# Nanobody mutants against a winged helix-turn-helix regulator

Target sequence: MDMDAFAALGDPTRRQLVQWLAVRPATATELSARLPVTRQAVVKHLGILEDARIVAKRRDGREVRYRIEAERLDAAAKWIAAVTARWEARLSRLKSHLEGS

Starting nanobody sequence: EVQLVESGGGVVQPGRSLRLSCAASGFAFRIRVMHWVRQAPGKGLEWIGNIFVFGETEYNPSLKSLVTISRDDSTNTLYLQMNSLRAEDTAIYYCARDAGDSTHSSGDYYYLDYWGKGTLVTVSS

Computed backbone of the complex, before any changes:
Amino acid sequence: MDMDAFAALGDPTRRQLVQWLAVRPATATELSARLPVTRQAVVKHLGILEDARIVAKRRDGREVRYRIEAERLDAAAKWIAAVTARWEARLSRLKSHLEGS
Amino acid sequence: EVQLVESGGGVVQPGRSLRLSCAASGFAFRIRVMHWVRQAPGKGLEWIGNIFVFGETEYNPSLKSLVTISRDDSTNTLYLQMNSLRAEDTAIYYCARDAGDSTHSSGDYYYLDYWGKGTLVTVSS
């Protein structure tokens, strides 16, 4: 798994964008109505997600609509979950050692 | 094929808590928005809430203090925790999958394309 996808999903605003795009494809304008950020900020965040191949844009006439890249998102989320679980297990064993030993 | 199987229903006394499960298979559960819906006897469907791909939740305001939705993506399982159950919480409880990127979306905010058969919860003394 490349680090660009991991970094792209580390930001809370970008995760919120992905959450809404998982409901349906959307324009930057539609997404900015859901979030307390400017449309310009939304476009910048979508660019980061697109560079990491988590989302793709498609031109539909005059509009640009973003959608999830399902396989890429699944792989990234799976990797994040595995890393997070491993890290939590390490911390739990360390805590037990310090407390019980 | 897409399958959603609810479990954990049964008869429970008022004031008690109950946790329902929904086992999902046949799709990439981790990247789908999932919903809980219930139907009391003789009533219409009542949306309980949803959980997004990264774990944020949205609830029916009338039920928000009584329910918690969670997910375990490693076991493809959706959960509904219900507390302080009342007789009016008697219903068939369904898990349902958000349609996502679908040409069948009507422009509504949510469209649910697959449903489980439901699990009956009866709150009775």

The target was a winged helix-turn-helix transcriptional regulator from a Chloroflexota bacterium. The site lay mainly along its helix bearing Arg15 to Val23, the loop that follows, and a second helical stretch from Ala70 to Lys78. In the starting design, the binder's CDR2 covered the first of these helices, CDR3 met its end and the loop, and CDR1 reached across to the second.

All structures and binding effects here were predicted by a model, and experiments might show something different. Residues are numbered sequentially along each chain, without an antibody numbering scheme.

1. Gly55Phe, in CDR2, left predicted binding about the same as in the starting design. Glycine had only grazed the target's Gln19, and the much larger phenylalanine did no more. The neighbouring binder residue Phe54 gained a backbone hydrogen bond to Gln19, but with no clear overall benefit, so Gly55 stayed.

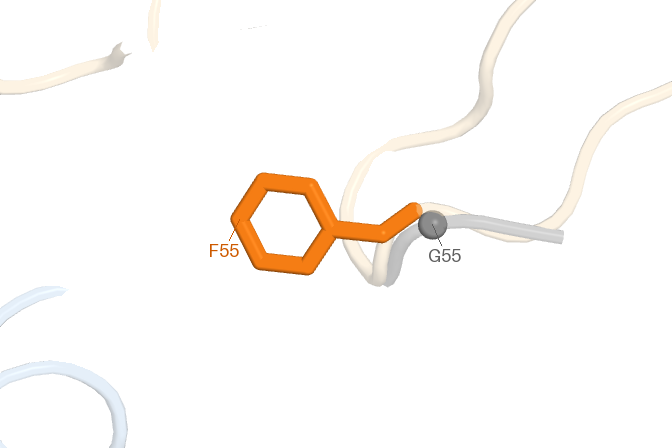
Gly55Phe, with no target residue near enough to draw; close-ups show the old side chain in gray, the new one in orange and target residues in blue. Each close-up shows one of several predicted models, with close polar atoms joined by dashes; the description keeps to bonds found in a majority of the models.

2. Phe54Gln, also in CDR2, sent computed binding sharply down. The phenylalanine had rested against the target's Leu9, Arg15, Val18 and Gln19, whereas the glutamine mutant could not be placed reliably. The two aliphatic residues and the carbon stems of the two polar ones probably form a patch that suits a nonpolar ring better than an amide.

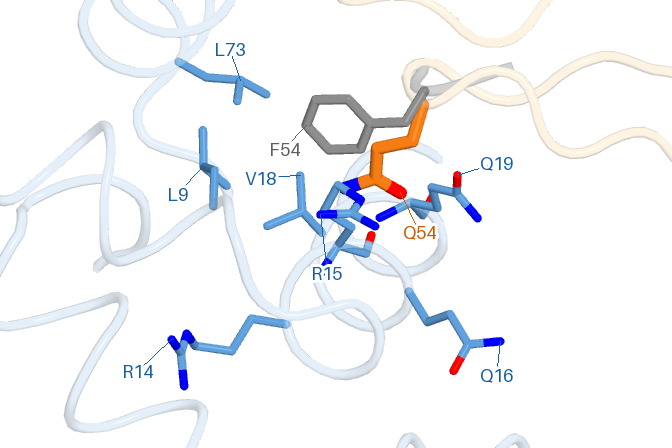
Phe54Gln laid onto the earlier pose, with target residues including Leu9, Arg15, Val18 and Gln19.

3. With Phe52Lys in CDR2, predicted binding was far weaker. Phe52 had lain against Gln19, Trp20 and Val23 of the target, and the mutant gave no dependable model of the complex. Lysine presumably lacked the broad face needed to cover tryptophan and valine, and its charge would be costly to bury there.

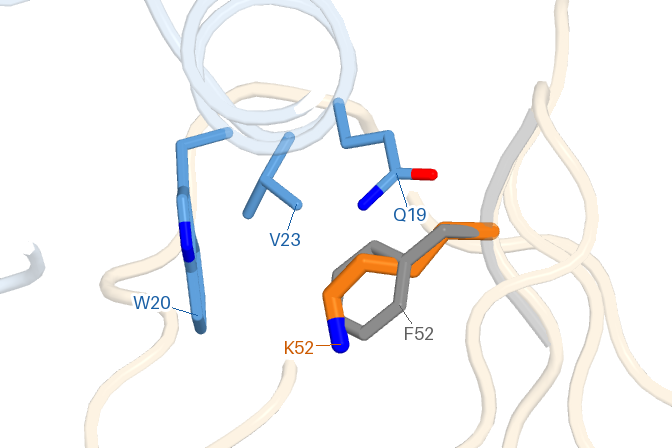
Phe52Lys on the earlier pose, beside target Gln19, Trp20 and Val23.

4. Asp101Tyr, in CDR3, brought a large drop in computed binding. Aspartate had made only glancing contact with the target's Pro25 and Arg67, and the mutant's position on the target was uncertain. Such light contacts did not explain so large an effect, although losing a negative charge near Arg67 or adding a bulky ring may have contributed.

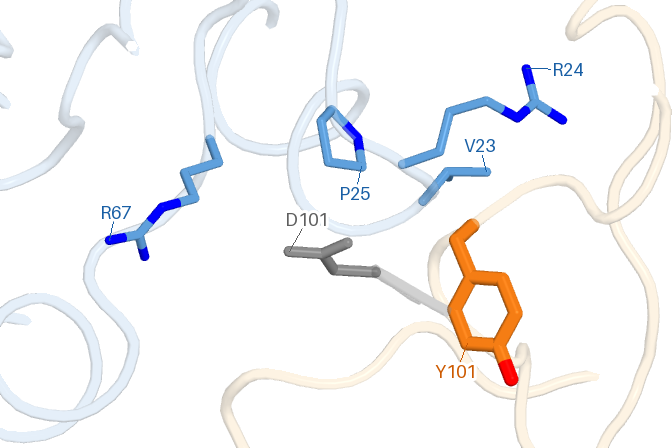
Asp101Tyr on the earlier pose, with target Val23, Arg24, Pro25 and Arg67.

5. Tyr110Met, further along CDR3, weakened predicted binding. The tyrosine had leaned on the target's Val23, and with methionine the model reached no trustworthy arrangement. A flat, rigid ring may cover this valine better than a flexible chain does, even a hydrophobic one.

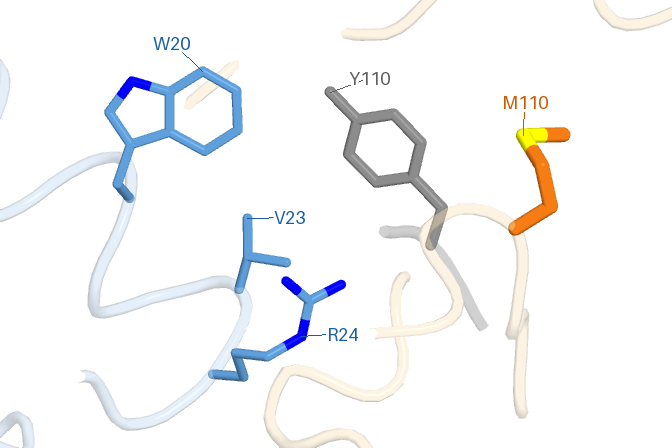
Tyr110Met on the earlier pose, near target Trp20, Val23 and Arg24.

6. After Arg30Asn in CDR1, computed binding went down steeply. Arginine had formed a salt bridge with the target's Asp74 and lain along Ala77 and Lys78, despite sharing that lysine's positive charge. The mutant could not be positioned with confidence. Asparagine is short and neutral, so it could not replace the salt bridge and probably offered less packing too.

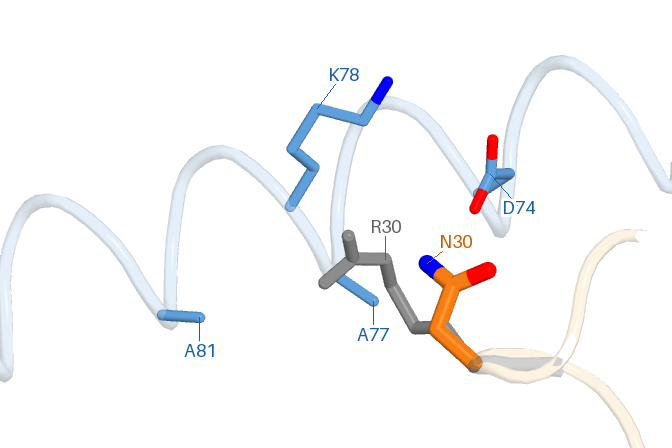
Arg30Asn on the earlier pose, facing target Asp74, Ala77, Lys78 and Ala81.

7. Val53Ala, in CDR2, made predicted binding much weaker. Valine had only brushed the target's Gln19 and Ala22, yet trimming it left the binding mode unresolved. Its direct contacts hardly accounted for this; the branched side chain may have helped hold the flanking binder residues Phe52 and Phe54 in place. The starting sequence remained the best design so far.

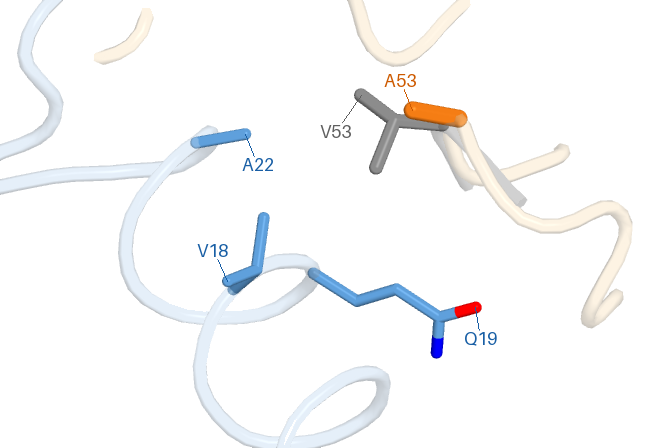
Val53Ala on the earlier pose, with target Val18, Gln19 and Ala22.

8. Val53Ile made predicted binding stronger. Where valine had scarcely reached the target, isoleucine settled against its Val18, Gln19 and Ala22, and elsewhere the binder's Ser105 came to rest on target Arg24. One extra carbon apparently closed a gap while preserving the branched shape, which also fits the loss seen with alanine. Ile53 was carried forward.

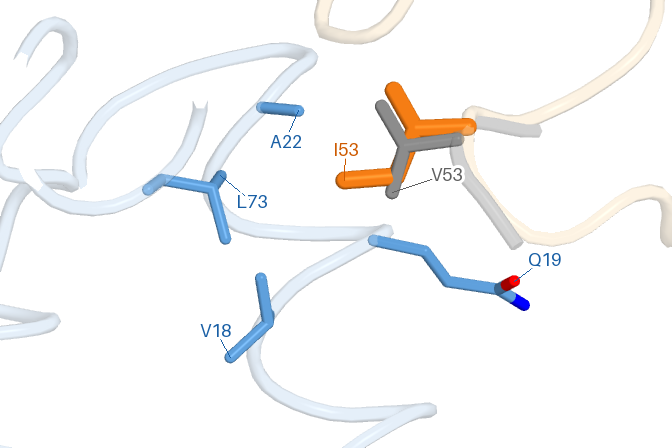
Val53Ile with target Val18, Gln19, Ala22 and Leu73.

9. When Glu56Asp was added in CDR2, computed binding went up. In the best design so far, glutamate had hydrogen-bonded to the target's Gln16 and Gln19 and pressed against the latter. Aspartate kept these contacts, and the binder's Gly55 gained a backbone hydrogen bond to Gln19. The shorter side chain may have let the loop sit closer to the helix. Asp56 was kept alongside Ile53.

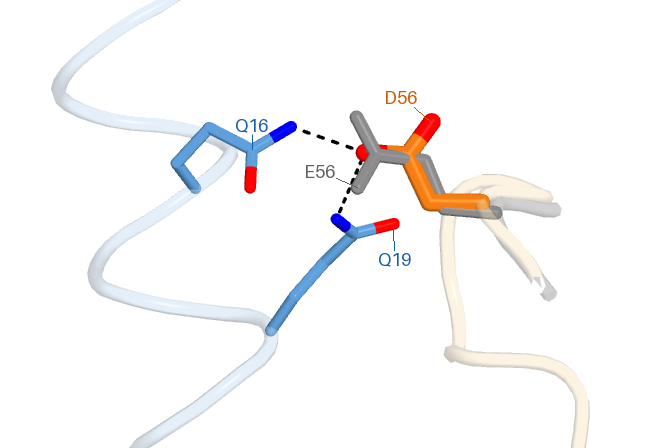
Glu56Asp beside target Gln16 and Gln19.

10. Phe54Tyr gave far weaker predicted binding than the best design so far. In that design, Phe54 contacted the target's Arg15, Val18 and Gln19 and made a backbone hydrogen bond to Gln19. No reliable placement emerged for the mutant. Tyrosine adds only a hydroxyl, which suggests that the ring's tip had little spare room or no suitable polar partner.

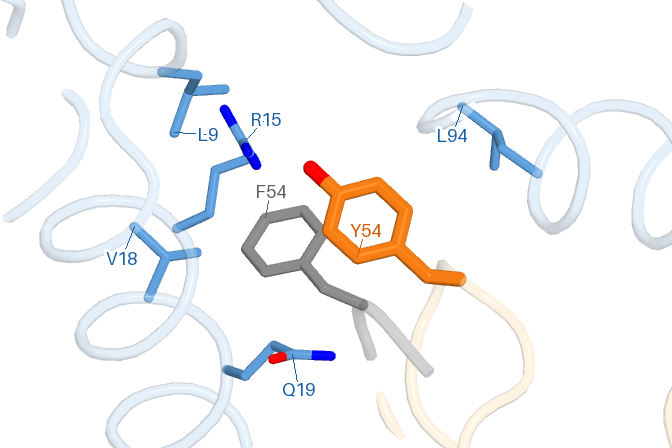
Phe54Tyr among target Leu9, Arg15, Val18, Gln19 and Leu94.

11. With Phe54Ser, computed binding fell a long way. Serine is too small to cover the target's Arg15, Val18 and Gln19 as the ring had, and the modelled complex was uncertain. Taken with glutamine and tyrosine, the result suggested that this position needed both bulk and a wholly nonpolar side chain. Phe54 stayed.

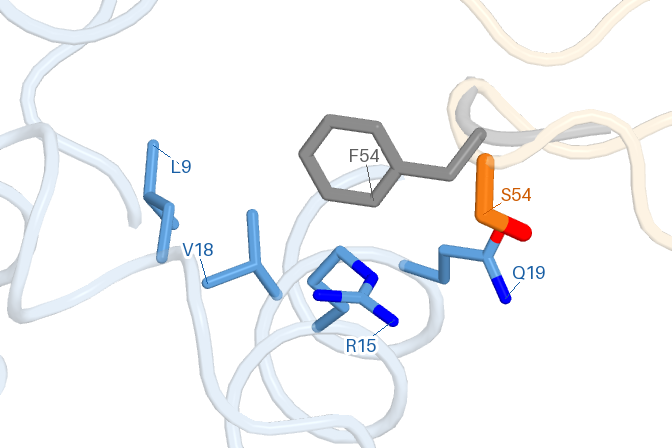
Phe54Ser on the earlier pose, with target Leu9, Arg15, Val18 and Gln19.

12. Glu58Ala, in CDR2, lowered computed binding and was not kept. Glutamate had only skimmed the target's Trp20, and alanine made no consistent contact with the target. So small a change in contacts left the result largely unexplained.

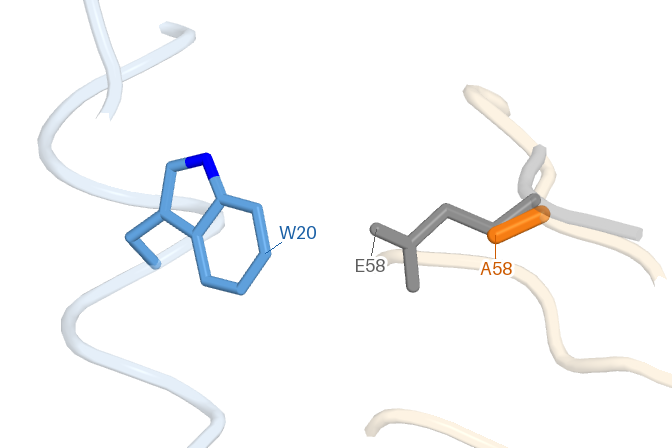
Glu58Ala near target Trp20.

13. For Phe52Asn, predicted binding was much weaker. The mutation removed the ring that had covered the target's Gln19, Trp20 and Val23, and the model could no longer seat the binder convincingly. Since neutral asparagine, like lysine, caused a large loss, the missing hydrophobic surface was a likelier common cause than charge.

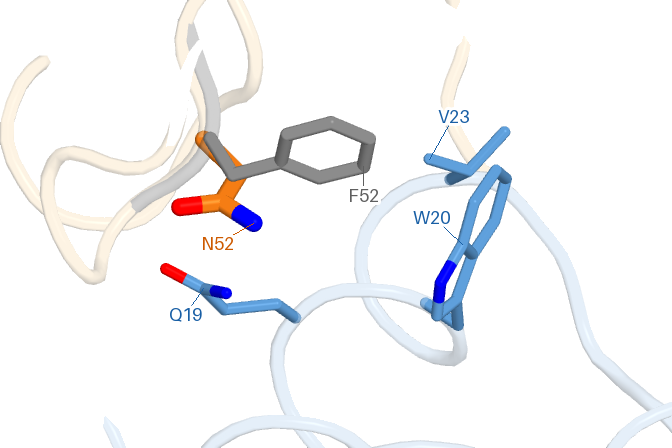
Phe52Asn on the earlier pose, beside target Gln19, Trp20 and Val23.

14. Asp98Asn, in CDR3, raised computed binding. In the best design so far, aspartate had made only marginal contact with the target's Ala22 and Val23. Asparagine lay against Val23 and hydrogen-bonded to its backbone. An amide can donate a hydrogen bond where a carboxylate cannot, which probably suited a free backbone carbonyl at the end of the helix. Asn98 joined Ile53 and Asp56.

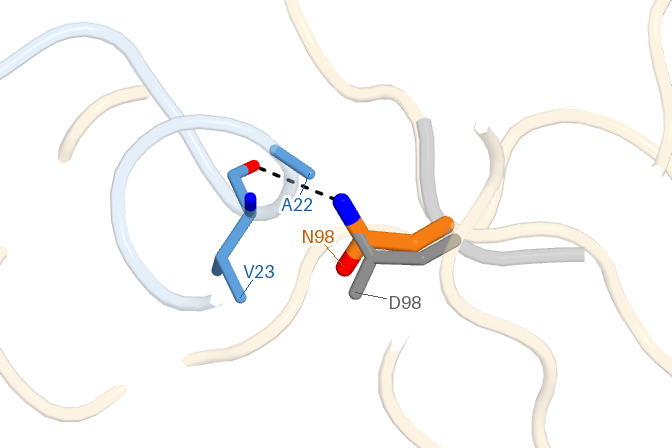
Asp98Asn with target Ala22 and Val23.

15. Asn98Phe drove computed binding far down. Phenylalanine's side chain could not supply the hydrogen bond to the backbone of target Val23, and the mutant's orientation was left in doubt. The ring may also have been too large for a space that had accepted both aspartate and asparagine. Asn98 was retained.

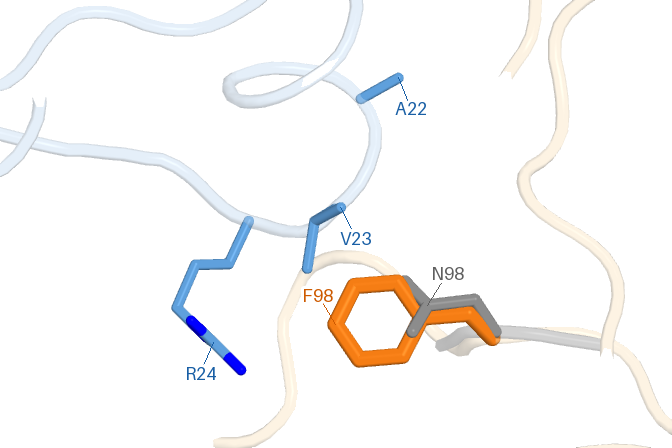
Asn98Phe on the earlier pose, with target Ala22, Val23 and Arg24.

16. Tyr109His, in CDR3, left computed binding essentially unchanged. Both residues made a backbone hydrogen bond to the target's Arg24. A contact made through the binder's main chain need not depend much on the side chain, which would explain why the two rings performed alike. Tyr109 stayed.

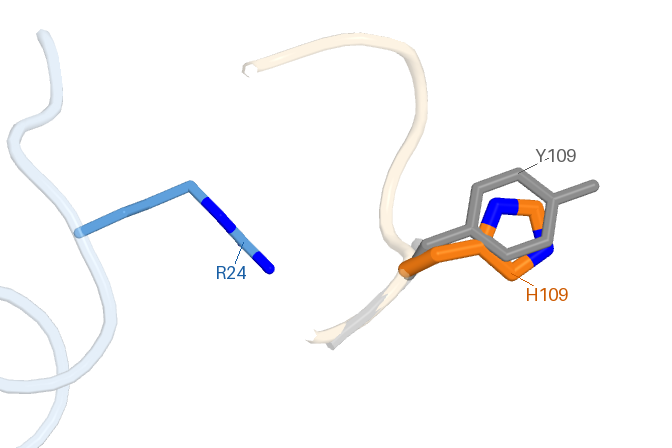
Tyr109His next to target Arg24.

17. With Val33Leu in CDR1, predicted binding was weaker. Valine had fitted against both Ala22 and Val23 of the target, while leucine met only Val23, and the binder's Asn98 lost its packing on that residue. Contacts gained by binder Ile53 with target Val18, and by binder Tyr109 with target Trp20 and Val23, did not compensate. The longer side chain may have shifted the neighbouring loops, and Val33 was kept.

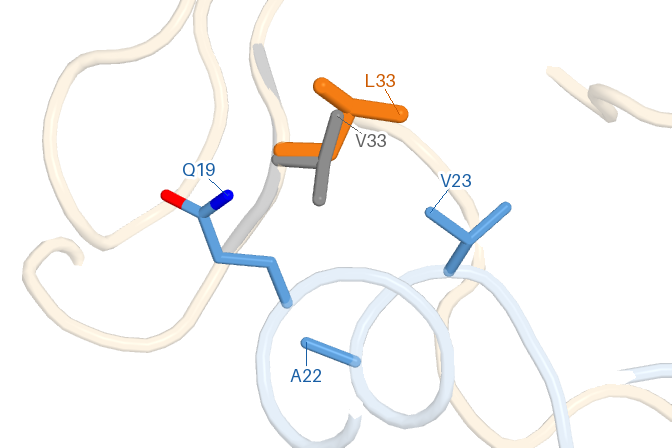
Val33Leu with target Gln19, Ala22 and Val23.

18. Asp101Glu, in CDR3, made no appreciable difference to predicted binding. By this stage Asp101 formed a salt bridge with the target's Arg67, and glutamate preserved it. Together with the tyrosine mutant, this suggested that negative charge mattered more here than exact length. Asp101 remained.

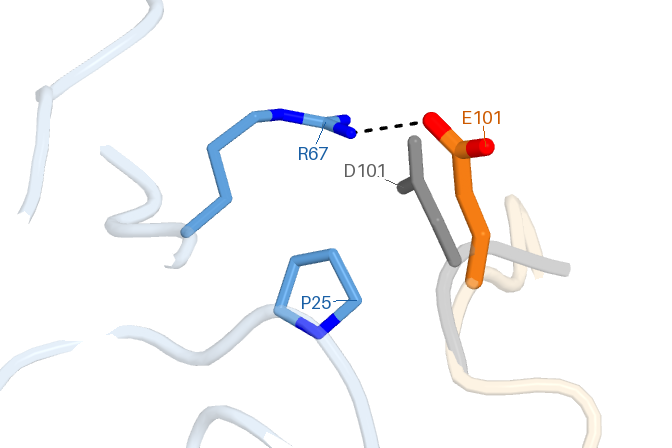
Asp101Glu with target Pro25 and Arg67.

The best design overall was mutant 14, Val53Ile/Glu56Asp/Asp98Asn. Its predicted binding was far stronger than that of the starting design, and its interface was modelled with confidence.

Final nanobody sequence: EVQLVESGGGVVQPGRSLRLSCAASGFAFRIRVMHWVRQAPGKGLEWIGNIFIFGDTEYNPSLKSLVTISRDDSTNTLYLQMNSLRAEDTAIYYCARNAGDSTHSSGDYYYLDYWGKGTLVTVSS

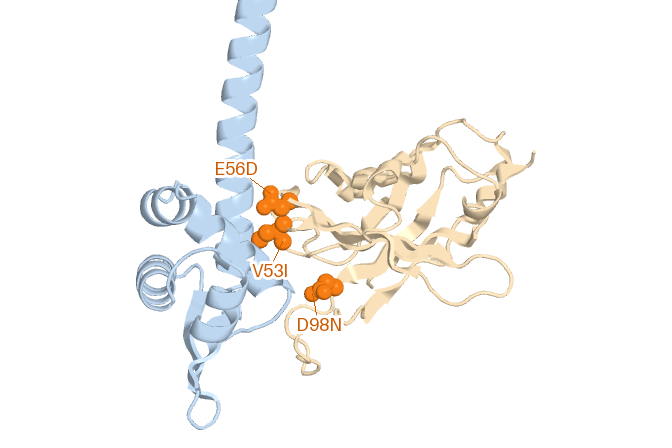
The whole final complex, with the target in pale blue, the binder in pale orange and the side chains of Val53Ile/Glu56Asp/Asp98Asn as orange spheres.

Against this target, the predictions favored a hydrophobic CDR2 lying along the helix around target Gln19. That meant binder Phe52 over the target's Trp20 and Val23, Ile53 against its Gln19 and Ala22, and Phe54 on the patch formed with Leu9, Arg15 and Val18. A short acidic side chain at binder position 56 hydrogen-bonded to target Gln16 and Gln19, and the backbone at positions 54 and 55 added further bonds to Gln19.

Around the target's Val23, the predictions favored a compact valine at binder position 33, a small hydrogen-bond donor at 98 and an aromatic ring at 110. The binder's Gly107 and Tyr109 held target Arg24 through their backbone, and position 109 accepted histidine. Salt bridges completed the interface, from binder Arg30 to target Asp74 and from either acidic residue at binder position 101 to target Arg67.

The binder changes to avoid, by these predictions, were polar replacements for Phe52 or Phe54 (even tyrosine at 54), trimming positions 53 or 58 to alanine, replacing the ring at 110, removing either salt bridge, and adding bulk at 33 or 98. Every gain in computed binding came from a conservative mutation that adjusted a side chain's length or hydrogen bonding while leaving the aromatic contacts in place.